# Side-chain edits to a minibinder against an IPExxxVDY family protein

The target is an IPExxxVDY family protein from Bacteroidota.

Target sequence: MSNHFTLEELELEYPIIYGVSTPLRHIKLGFEIECHPDFLVEFHEDIESYVGKSAHTSFLITYLEDKTQLLVIRNKGTKSLFYPRYKKVDYLLCAIGEDELNPEIIKIITKLKGISICFALDKPQQKEILNFSQLQ

Starting binder sequence: NLAGLSPEGRAAVLAAELARLRRLDPRDRREEMRVYEEWLRANGMTLDEVMEEQRAVKAEVFAQAHGLSPEEVAN

Predicted structure:
């Protein structure tokens, strides 16, 4: 029996994931991103976590230089964390439908007012991957 | 030319140009952004200065576009 038998063995796809630490509430974070001329921010409906059935605030951002779309998800939901391994991450940036992410995007976001740090997160494991594979 | 405009007129011109740039194809947008920044420099401004001046107006537009009050955006 495999030590890593989970839904991961079913070759589930998941997006590129970055974590953002910031004291900003989601509305203010969206505004700060919108203030940069290269980003467009759009409303998105709440995302329900697959395992915990927790509702998580989200919004969609588009990098206008190449039309890359990132879904910004609040890690704390109504019932649980979206990515429990990274408890101190406030928001998750999920690059939808991308094999690579232009590093300029992360550089810009990291420099916005109120952003403490932005960094790449490890591959989701076990049950956590289901929260992210649903975004594909 | 921005020199003959009121502060409100200047802000409106700058905001309209940024809105136009948002709608461009990425290939055209990159060059148009360079031209816009050059034009700002010729008028004694930088993009950062314009964006900072525009924050209050952008907060109102952002609030309206997302169905929020200005207070929700500001706080």
């Amino acid at each position: 029996m495999s030590n890593h038998f989970t839904l991961e063995e079913l070759e589930l796809e998941y997006p590129i994931i970055y974590g953002v630490s910031t004291p900003l509430r989601h509305i203010k974070l969206g505004f700060e991103i919108e203030c940069h001329p290269d980003f467009l921010v759009e409303f998105h409906e709440d995302i329900e976590s697959y395992v915990g059935k927790s509702a998580h605030t989200s919004f969609l951002i588009t990098y206008l230089e190449d039309k890359t779309q990132l879904l910004v998800i609040r890690n704390k939901g109504t019932k649980s964390l979206f990515y429990p391994r990274y408890k101190k991450v406030d928001y998750l940036l999920c690059a939808i439908g991308e094999d690579e992410l232009n590093p300029e995007i992360i550089k810009i976001i990291t420099k916005l007012k109120g952003i403490s740090i932005c960094f790449a997160l490890d591959k989701p494991q076990q049950k956590e991957i289901l929260n992210f594979s649903q975004l594909q | 030319n921005l020199a003959g405009l009121s502060p409100e007129g200047r802000a409106a011109v700058l905001a309209a140009e940024l809105a136009r740039l948002r709608r461009l194809d990425p290939r055209d947008r990159r060059e148009e952004m360079r031209v816009y920044e050059e034009w700002l420099r010729a008028n004694g401004m930088t993009l950062d200065e314009v964006m900072e001046e525009q924050r209050a107006v952008k907060a109102e537009v952002f609030a309206q576009a997302h169905g929020l009050s200005p207070e929700e955006v500001a706080n």

All structures and effects described here are computed, and none is measured by experiment.

## Glutamine in place of Arg29

Modelled with the target, the variant with glutamine in place of the binder's Arg29 seemingly binds far more weakly than the baseline, the best design so far. Arg29, in helix 2, forms salt bridges with the target's Asp38 and Glu65, hydrogen-bonds to the Pro37 backbone and lies against Leu64. The variant cannot be placed reliably, perhaps because glutamine has neither the charge nor the reach for this acidic site. Arg29 stays.

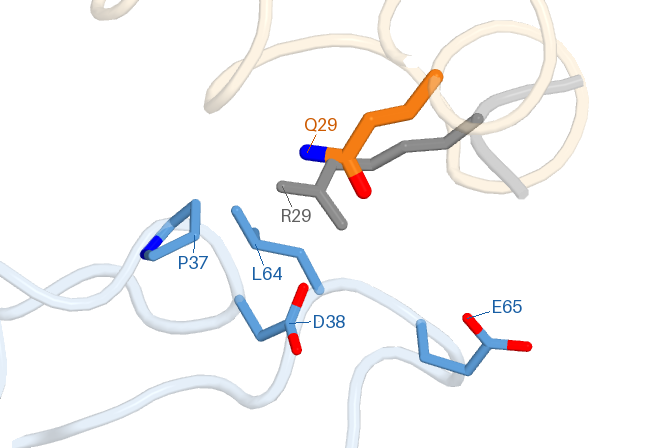
Glutamine (orange) in place of the binder's Arg29 (gray), with the target's Pro37, Asp38, Leu64 and Glu65 (blue). Throughout, dashed lines are the polar contacts of just the one model drawn; only those that persist from model to model count as bonds in the text.

## Tyrosine in place of Arg30, lysine in place of Ala74

With tyrosine in place of Arg30 and lysine in place of Ala74 in the binder, predicted affinity decreases. Arg30, in helix 2, pairs with the target's Glu65, while Ala74, in helix 4, only grazes the target's Lys28. The variant's binding geometry is uncertain. A lost salt bridge or repulsion between the lysines could be responsible, and neither edit is kept.

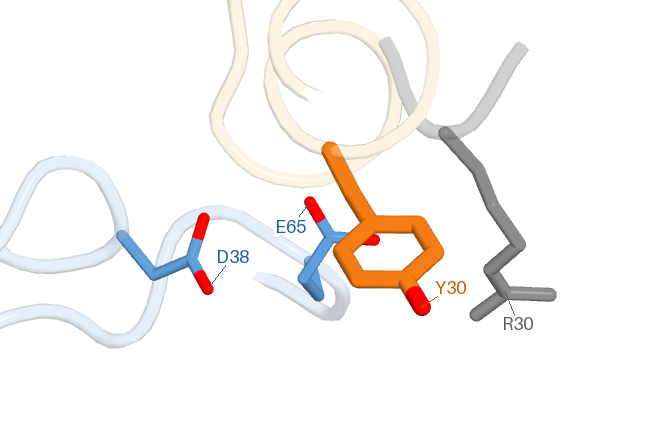
Tyrosine in place of Arg30, overlaid on the baseline's pose, with the target's Asp38 and Glu65.

## Serine in place of Glu52

The modelled interface with serine in place of the binder's Glu52 is plausibly less stable. Glu52, in helix 3, has only marginal contact with the target's Lys113, yet the variant finds no dependable placement. That contact explains little, although serine gives up a complementary charge and favors helices less. Glu52 is retained.

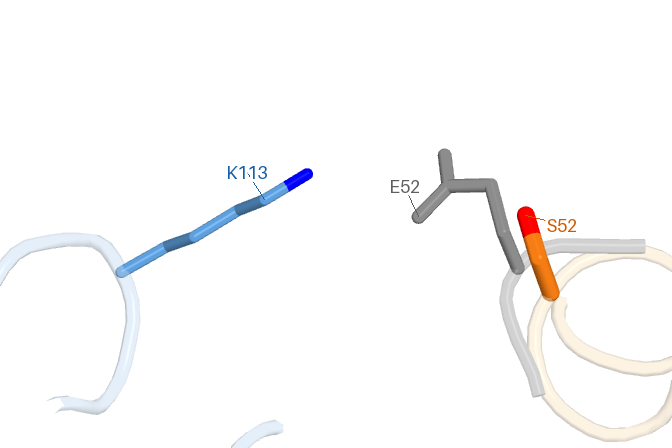
Serine in place of Glu52, with the target's Lys113.

## Valine in place of Ala59

Against the baseline, the variant with valine in place of the binder's Ala59 is predicted to bind more tightly. Both side chains rest on the target's Phe31 from helix 3, and valine probably covers the ring more fully. Elsewhere, the binder's Met51 gains contact with the target's His36, and the backbones of its Ala74 and Asn75 hydrogen-bond to the target's Lys28 and Arg25, respectively. The binder's Arg22 loses its salt bridge to the target's Glu34. This variant becomes the baseline.

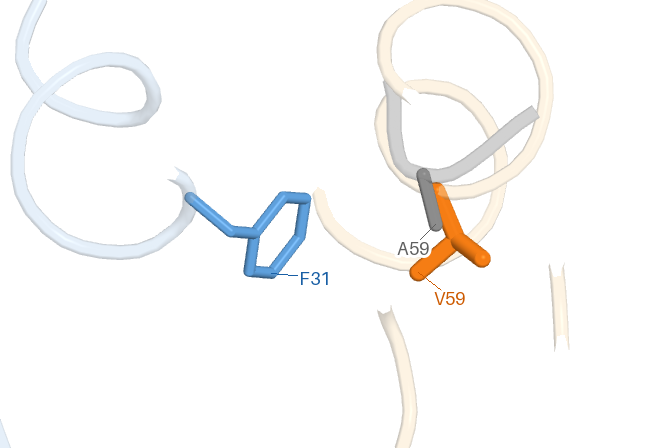
Valine in place of Ala59, with the target's Phe31.

## Alanine in place of Gln64

Were the binder to take alanine in place of Gln64, the expected result would be essentially no change in binding. Neither residue makes a lasting contact with the target from this position in helix 3. The baseline keeps Gln64.

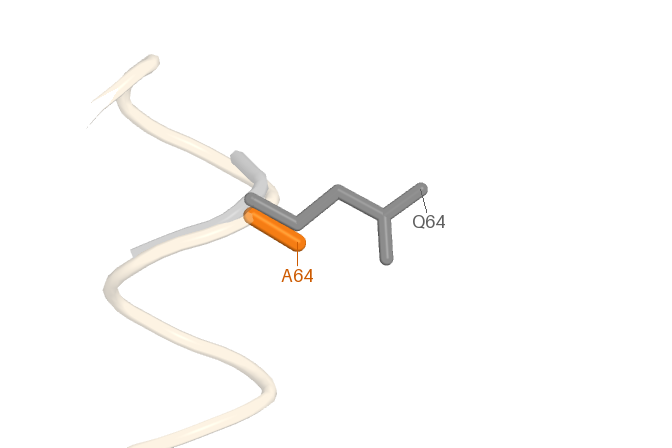
Alanine in place of Gln64, with no target residue near enough to draw.

## Valine in place of Leu18

The variant with valine in place of the binder's Leu18 is seemingly a stronger binder in the model. Both residues touch the target's Pro37 from helix 1, so the visible differences lie elsewhere. The binder's Met33, Leu47 and Met51 gain contacts with the target's Asp38, His36 and Cys35, respectively. Its Arg29, Met51 and Phe62 stop packing against the target's Asp38, Pro37 and Val41, in that order. The smaller side chain may let the binder settle better around this target loop. Val18 is carried forward.

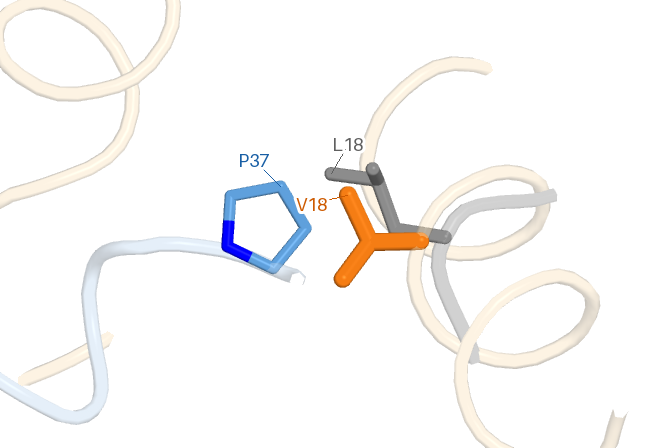
Valine in place of Leu18, with the target's Pro37.

## Arginine in place of Met33

With arginine in place of the binder's Met33, computed affinity increases. Methionine lies against the target's Pro37 and Asp38 from helix 2. Arginine gives up Pro37 but stays against Asp38 and forms a salt bridge with it, which likely suits this acidic loop better. The binder's Arg29 also regains its pairing with the target's Glu65. The binder's Arg22 loses contact with Pro37, and its Asn75 loses the hydrogen bond to the target's Arg25. Arg33 joins the baseline.

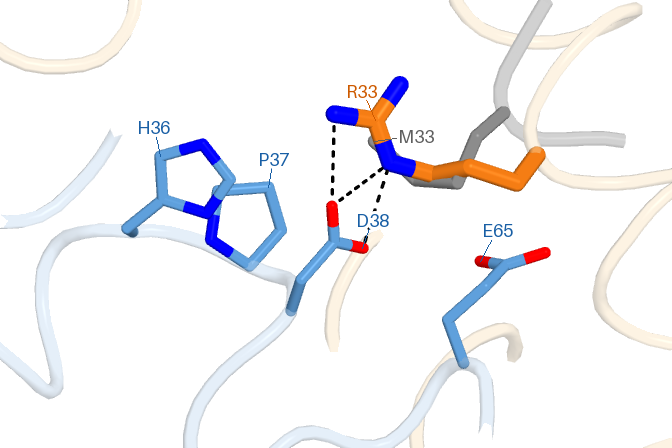
Arginine in place of Met33, with the target's His36, Pro37, Asp38 and Glu65.

## Alanine in place of Arg55

The predicted interface with alanine in place of the binder's Arg55 is plausibly much less stable. From helix 3, Arg55 lies against the target's Phe31 and Lys113 and forms a salt bridge with its Glu32. Alanine yields no well-defined complex, suggesting that these interactions outweigh any repulsion between arginine and Lys113. The edit is dropped.

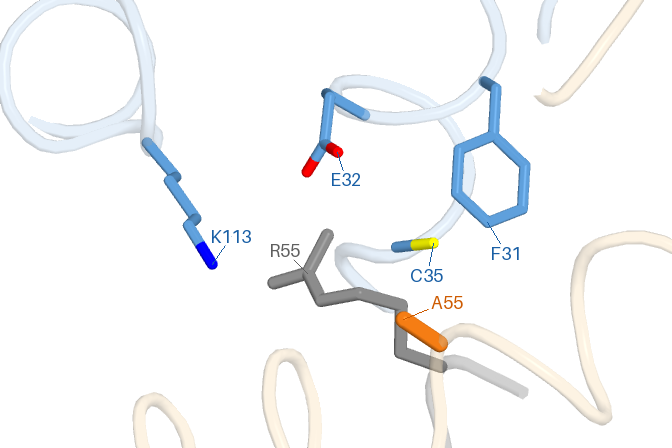
Alanine in place of Arg55, with the target's Phe31, Glu32, Cys35 and Lys113.

## Tyrosine in place of Val73

Compared with the baseline, the variant with tyrosine in place of the binder's Val73 is predicted to bind far more weakly. Val73 meets the target's Phe31 from helix 4, whereas the variant has no reliable placement. The space beside that ring may be too tight for a bulky aromatic group. Val73 stays.

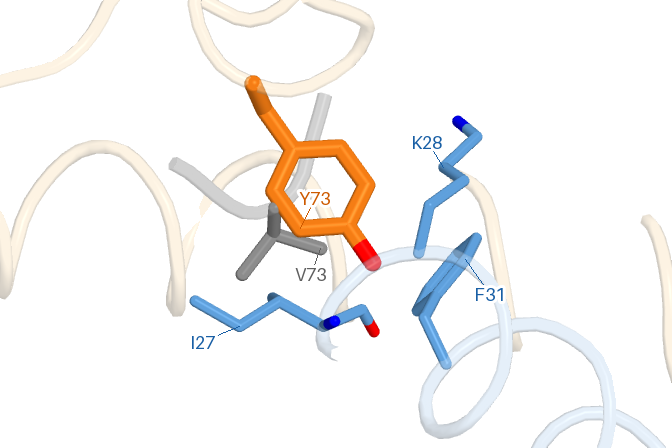
Tyrosine in place of Val73, overlaid on the baseline's pose, with the target's Ile27, Lys28 and Phe31.

## Alanine in place of Arg22, tyrosine in place of His66

Were the binder to take alanine in place of Arg22 and tyrosine in place of His66, a large loss of binding would be expected. Arg22, in helix 1, hydrogen-bonds to the target backbone at Glu34, His36 and Phe39 and touches Leu40 and Leu64. His66, in helix 3, rests on the target's Phe43. How the variant would sit is unresolved. Alanine cannot supply those hydrogen bonds, but tyrosine may also contribute to the loss. Both edits are discarded.

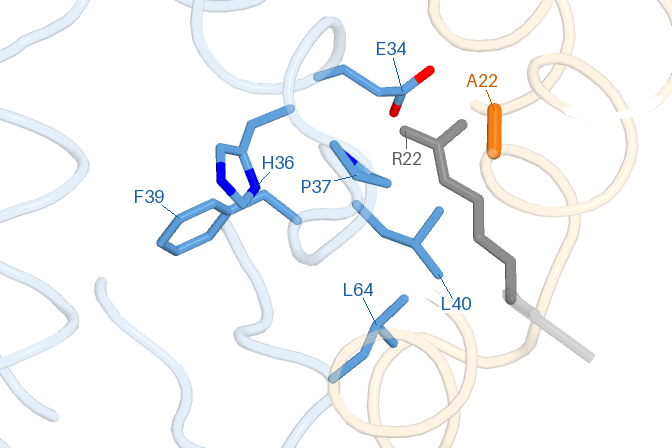
Alanine in place of Arg22, overlaid on the baseline's pose, with the target's Glu34, His36, Pro37, Phe39, Leu40 and Leu64.

## Leucine in place of Arg29, methionine in place of Leu47

In the model, the variant with leucine in place of the binder's Arg29 and methionine in place of its Leu47 is seemingly a far weaker binder. It has no trustworthy placement. Leucine cannot reproduce arginine's salt bridges to the target's Asp38 and Glu65 or its hydrogen bond to Pro37. Leu47, in helix 3, covers the target's His36 and Pro37. The earlier glutamine variant casts suspicion on position 29, but neither edit is isolated here, and neither is kept.

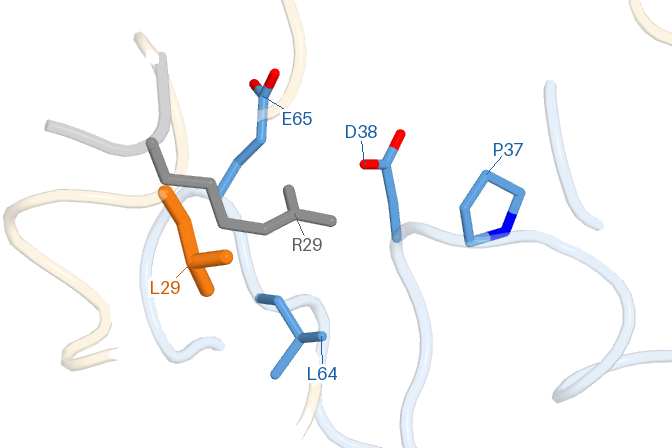
Leucine in place of Arg29, with the target's Pro37, Asp38, Leu64 and Glu65.

## Phenylalanine in place of Leu47

With phenylalanine in place of the binder's Leu47, predicted affinity decreases sharply. Phenylalanine keeps leucine's contact with the target's Pro37 but loses His36. The binder's Val18 also leaves Pro37, and its Met51 leaves the target's Cys35 and His36. The rigid ring appears to disrupt the close fit around this loop. Leu47 is retained.

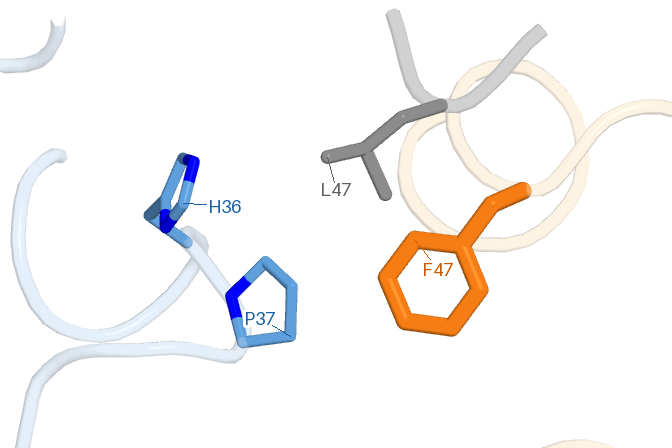
Phenylalanine in place of Leu47, with the target's His36 and Pro37.

## Leucine in place of Arg55

The computed interface with leucine in place of the binder's Arg55 is plausibly far less stable. As with alanine, no convincing complex emerges. Leucine could in principle pack against the target's Phe31, but it cannot pair with Glu32, so nonpolar bulk seems a poor substitute for arginine's reach and charge. Arg55 stays.

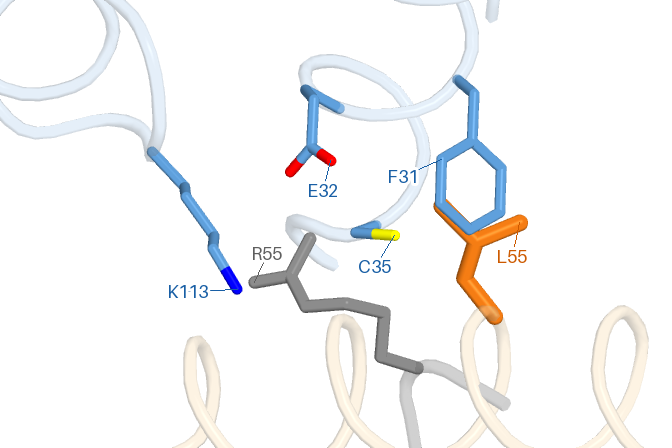
Leucine in place of Arg55, overlaid on the baseline's pose, with the target's Phe31, Glu32, Cys35 and Lys113.

## Glutamate in place of Gly9, lysine in place of Arg22

Against the baseline, the variant with glutamate in place of the binder's Gly9 and lysine in place of its Arg22 is predicted to bind more tightly. Lysine preserves arginine's hydrogen bonds to the target backbone at Glu34, His36 and Phe39, along with its contacts on Leu40 and Leu64. It adds a salt bridge to Glu34 and packing on Pro37. The binder's Gln54 also gains a hydrogen bond to the backbone of the target's Cys35.

Position 9 has no persistent target contact before or after, though glutamate may steady helix 1. The new contacts point toward lysine, but the contributions cannot be separated. Both edits are carried forward.

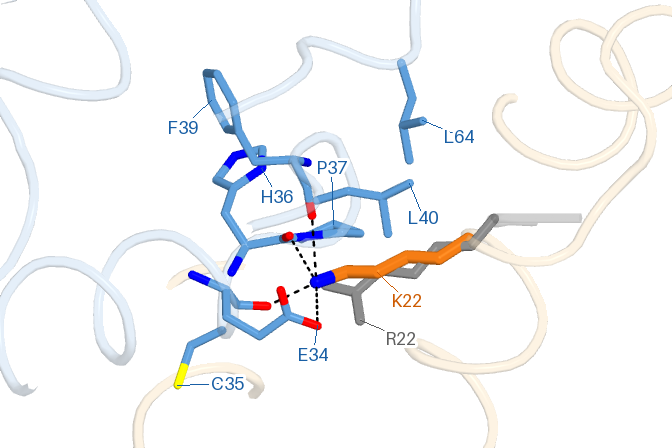
Lysine in place of Arg22, with the target's Glu34, Cys35, His36, Pro37, Phe39, Leu40 and Leu64.

## Glutamine in place of Asn75

Were the binder to take glutamine in place of Asn75, binding would be expected to stay about the same. Either amide at the end of the chain only brushes the target's Arg25 and Lys28. The binder's Pro26 loses contact with the target's Lys67 at no evident cost. The baseline keeps Asn75.

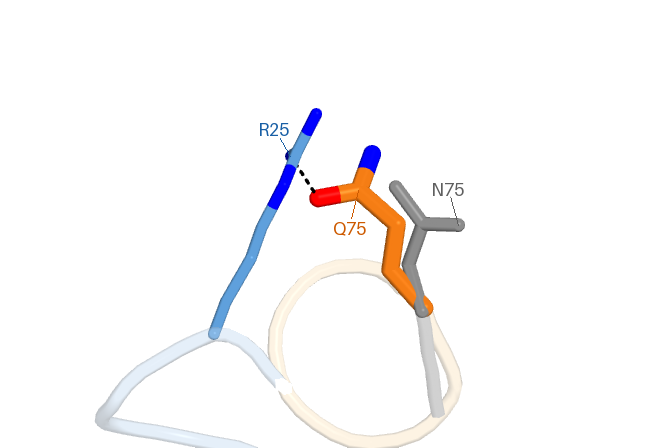
Glutamine in place of Asn75, with the target's Arg25.

## Lysine in place of Arg29

The modelled variant with lysine in place of the binder's Arg29 is seemingly a much weaker binder. Like the glutamine and leucine variants, it cannot be positioned with confidence, although it keeps the positive charge. Arginine's broad guanidinium group is probably what allows it to engage the target's Asp38, Glu65 and Pro37 backbone at once. Arg29 remains.

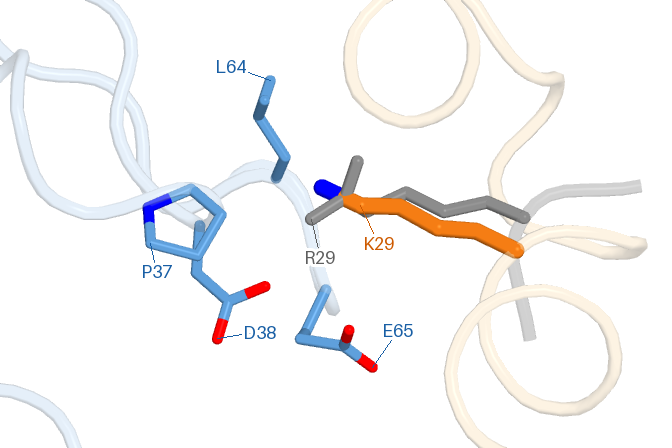
Lysine in place of Arg29, with the target's Pro37, Asp38, Leu64 and Glu65.

## Leucine in place of Pro26, phenylalanine in place of Arg33

With leucine in place of Pro26 and phenylalanine in place of Arg33 in the binder, computed affinity falls steeply. In the baseline, Pro26 touches the target's Lys67 and Arg33 pairs with the target's Asp38. The variant's placement is uncertain. Phenylalanine cannot form the salt bridge, and removing proline may alter the start of helix 2, so either edit could be at fault. Neither is adopted.

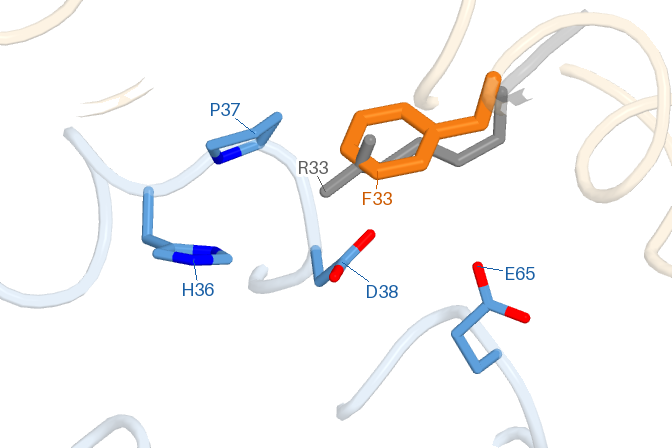
Phenylalanine in place of Arg33, with the target's His36, Pro37, Asp38 and Glu65.

## The final design and what the target favors

The best design carries Glu9, Val18, Lys22, Arg33 and Val59. It forms a confidently modelled interface and is predicted to bind far better than the starting design.

Final binder sequence: NLAGLSPEERAAVLAAEVARLKRLDPRDRREERRVYEEWLRANGMTLDEVMEEQRAVKVEVFAQAHGLSPEEVAN

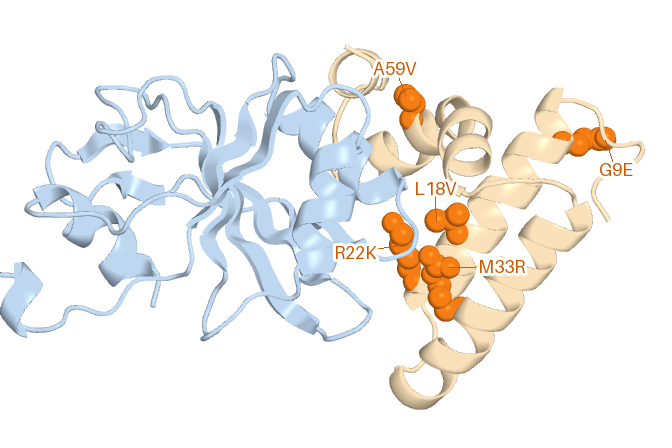
The whole final complex, with the target in pale blue, the binder in pale orange and side chains that differ from the start as orange spheres.

The predictions favor positive side chains facing the target's acidic residues. Arginine suits binder position 29 at Asp38 and Glu65, position 33 at Asp38, and position 55 at Glu32. Position 22 appears to need a long, positive hydrogen-bond donor for the target backbone at Glu34, His36 and Phe39, and the best design uses lysine. Glutamate is preferred to serine at position 52, where it pairs with the target's Lys113 in the final model.

The favored nonpolar contacts are modest in size. Binder Val18, Leu47 and Met51 fit around the target's Cys35, His36 and Pro37. Binder Val59 and Val73 surround the target's Phe31, together with Arg55, Lys58 and Phe62. Positions 64 and 75 seem indifferent to the edits tried.

The predictions argue against bulky aromatic residues at binder positions 47 and 73, against uncharged replacements for Arg55, and against replacing Arg29, even with lysine.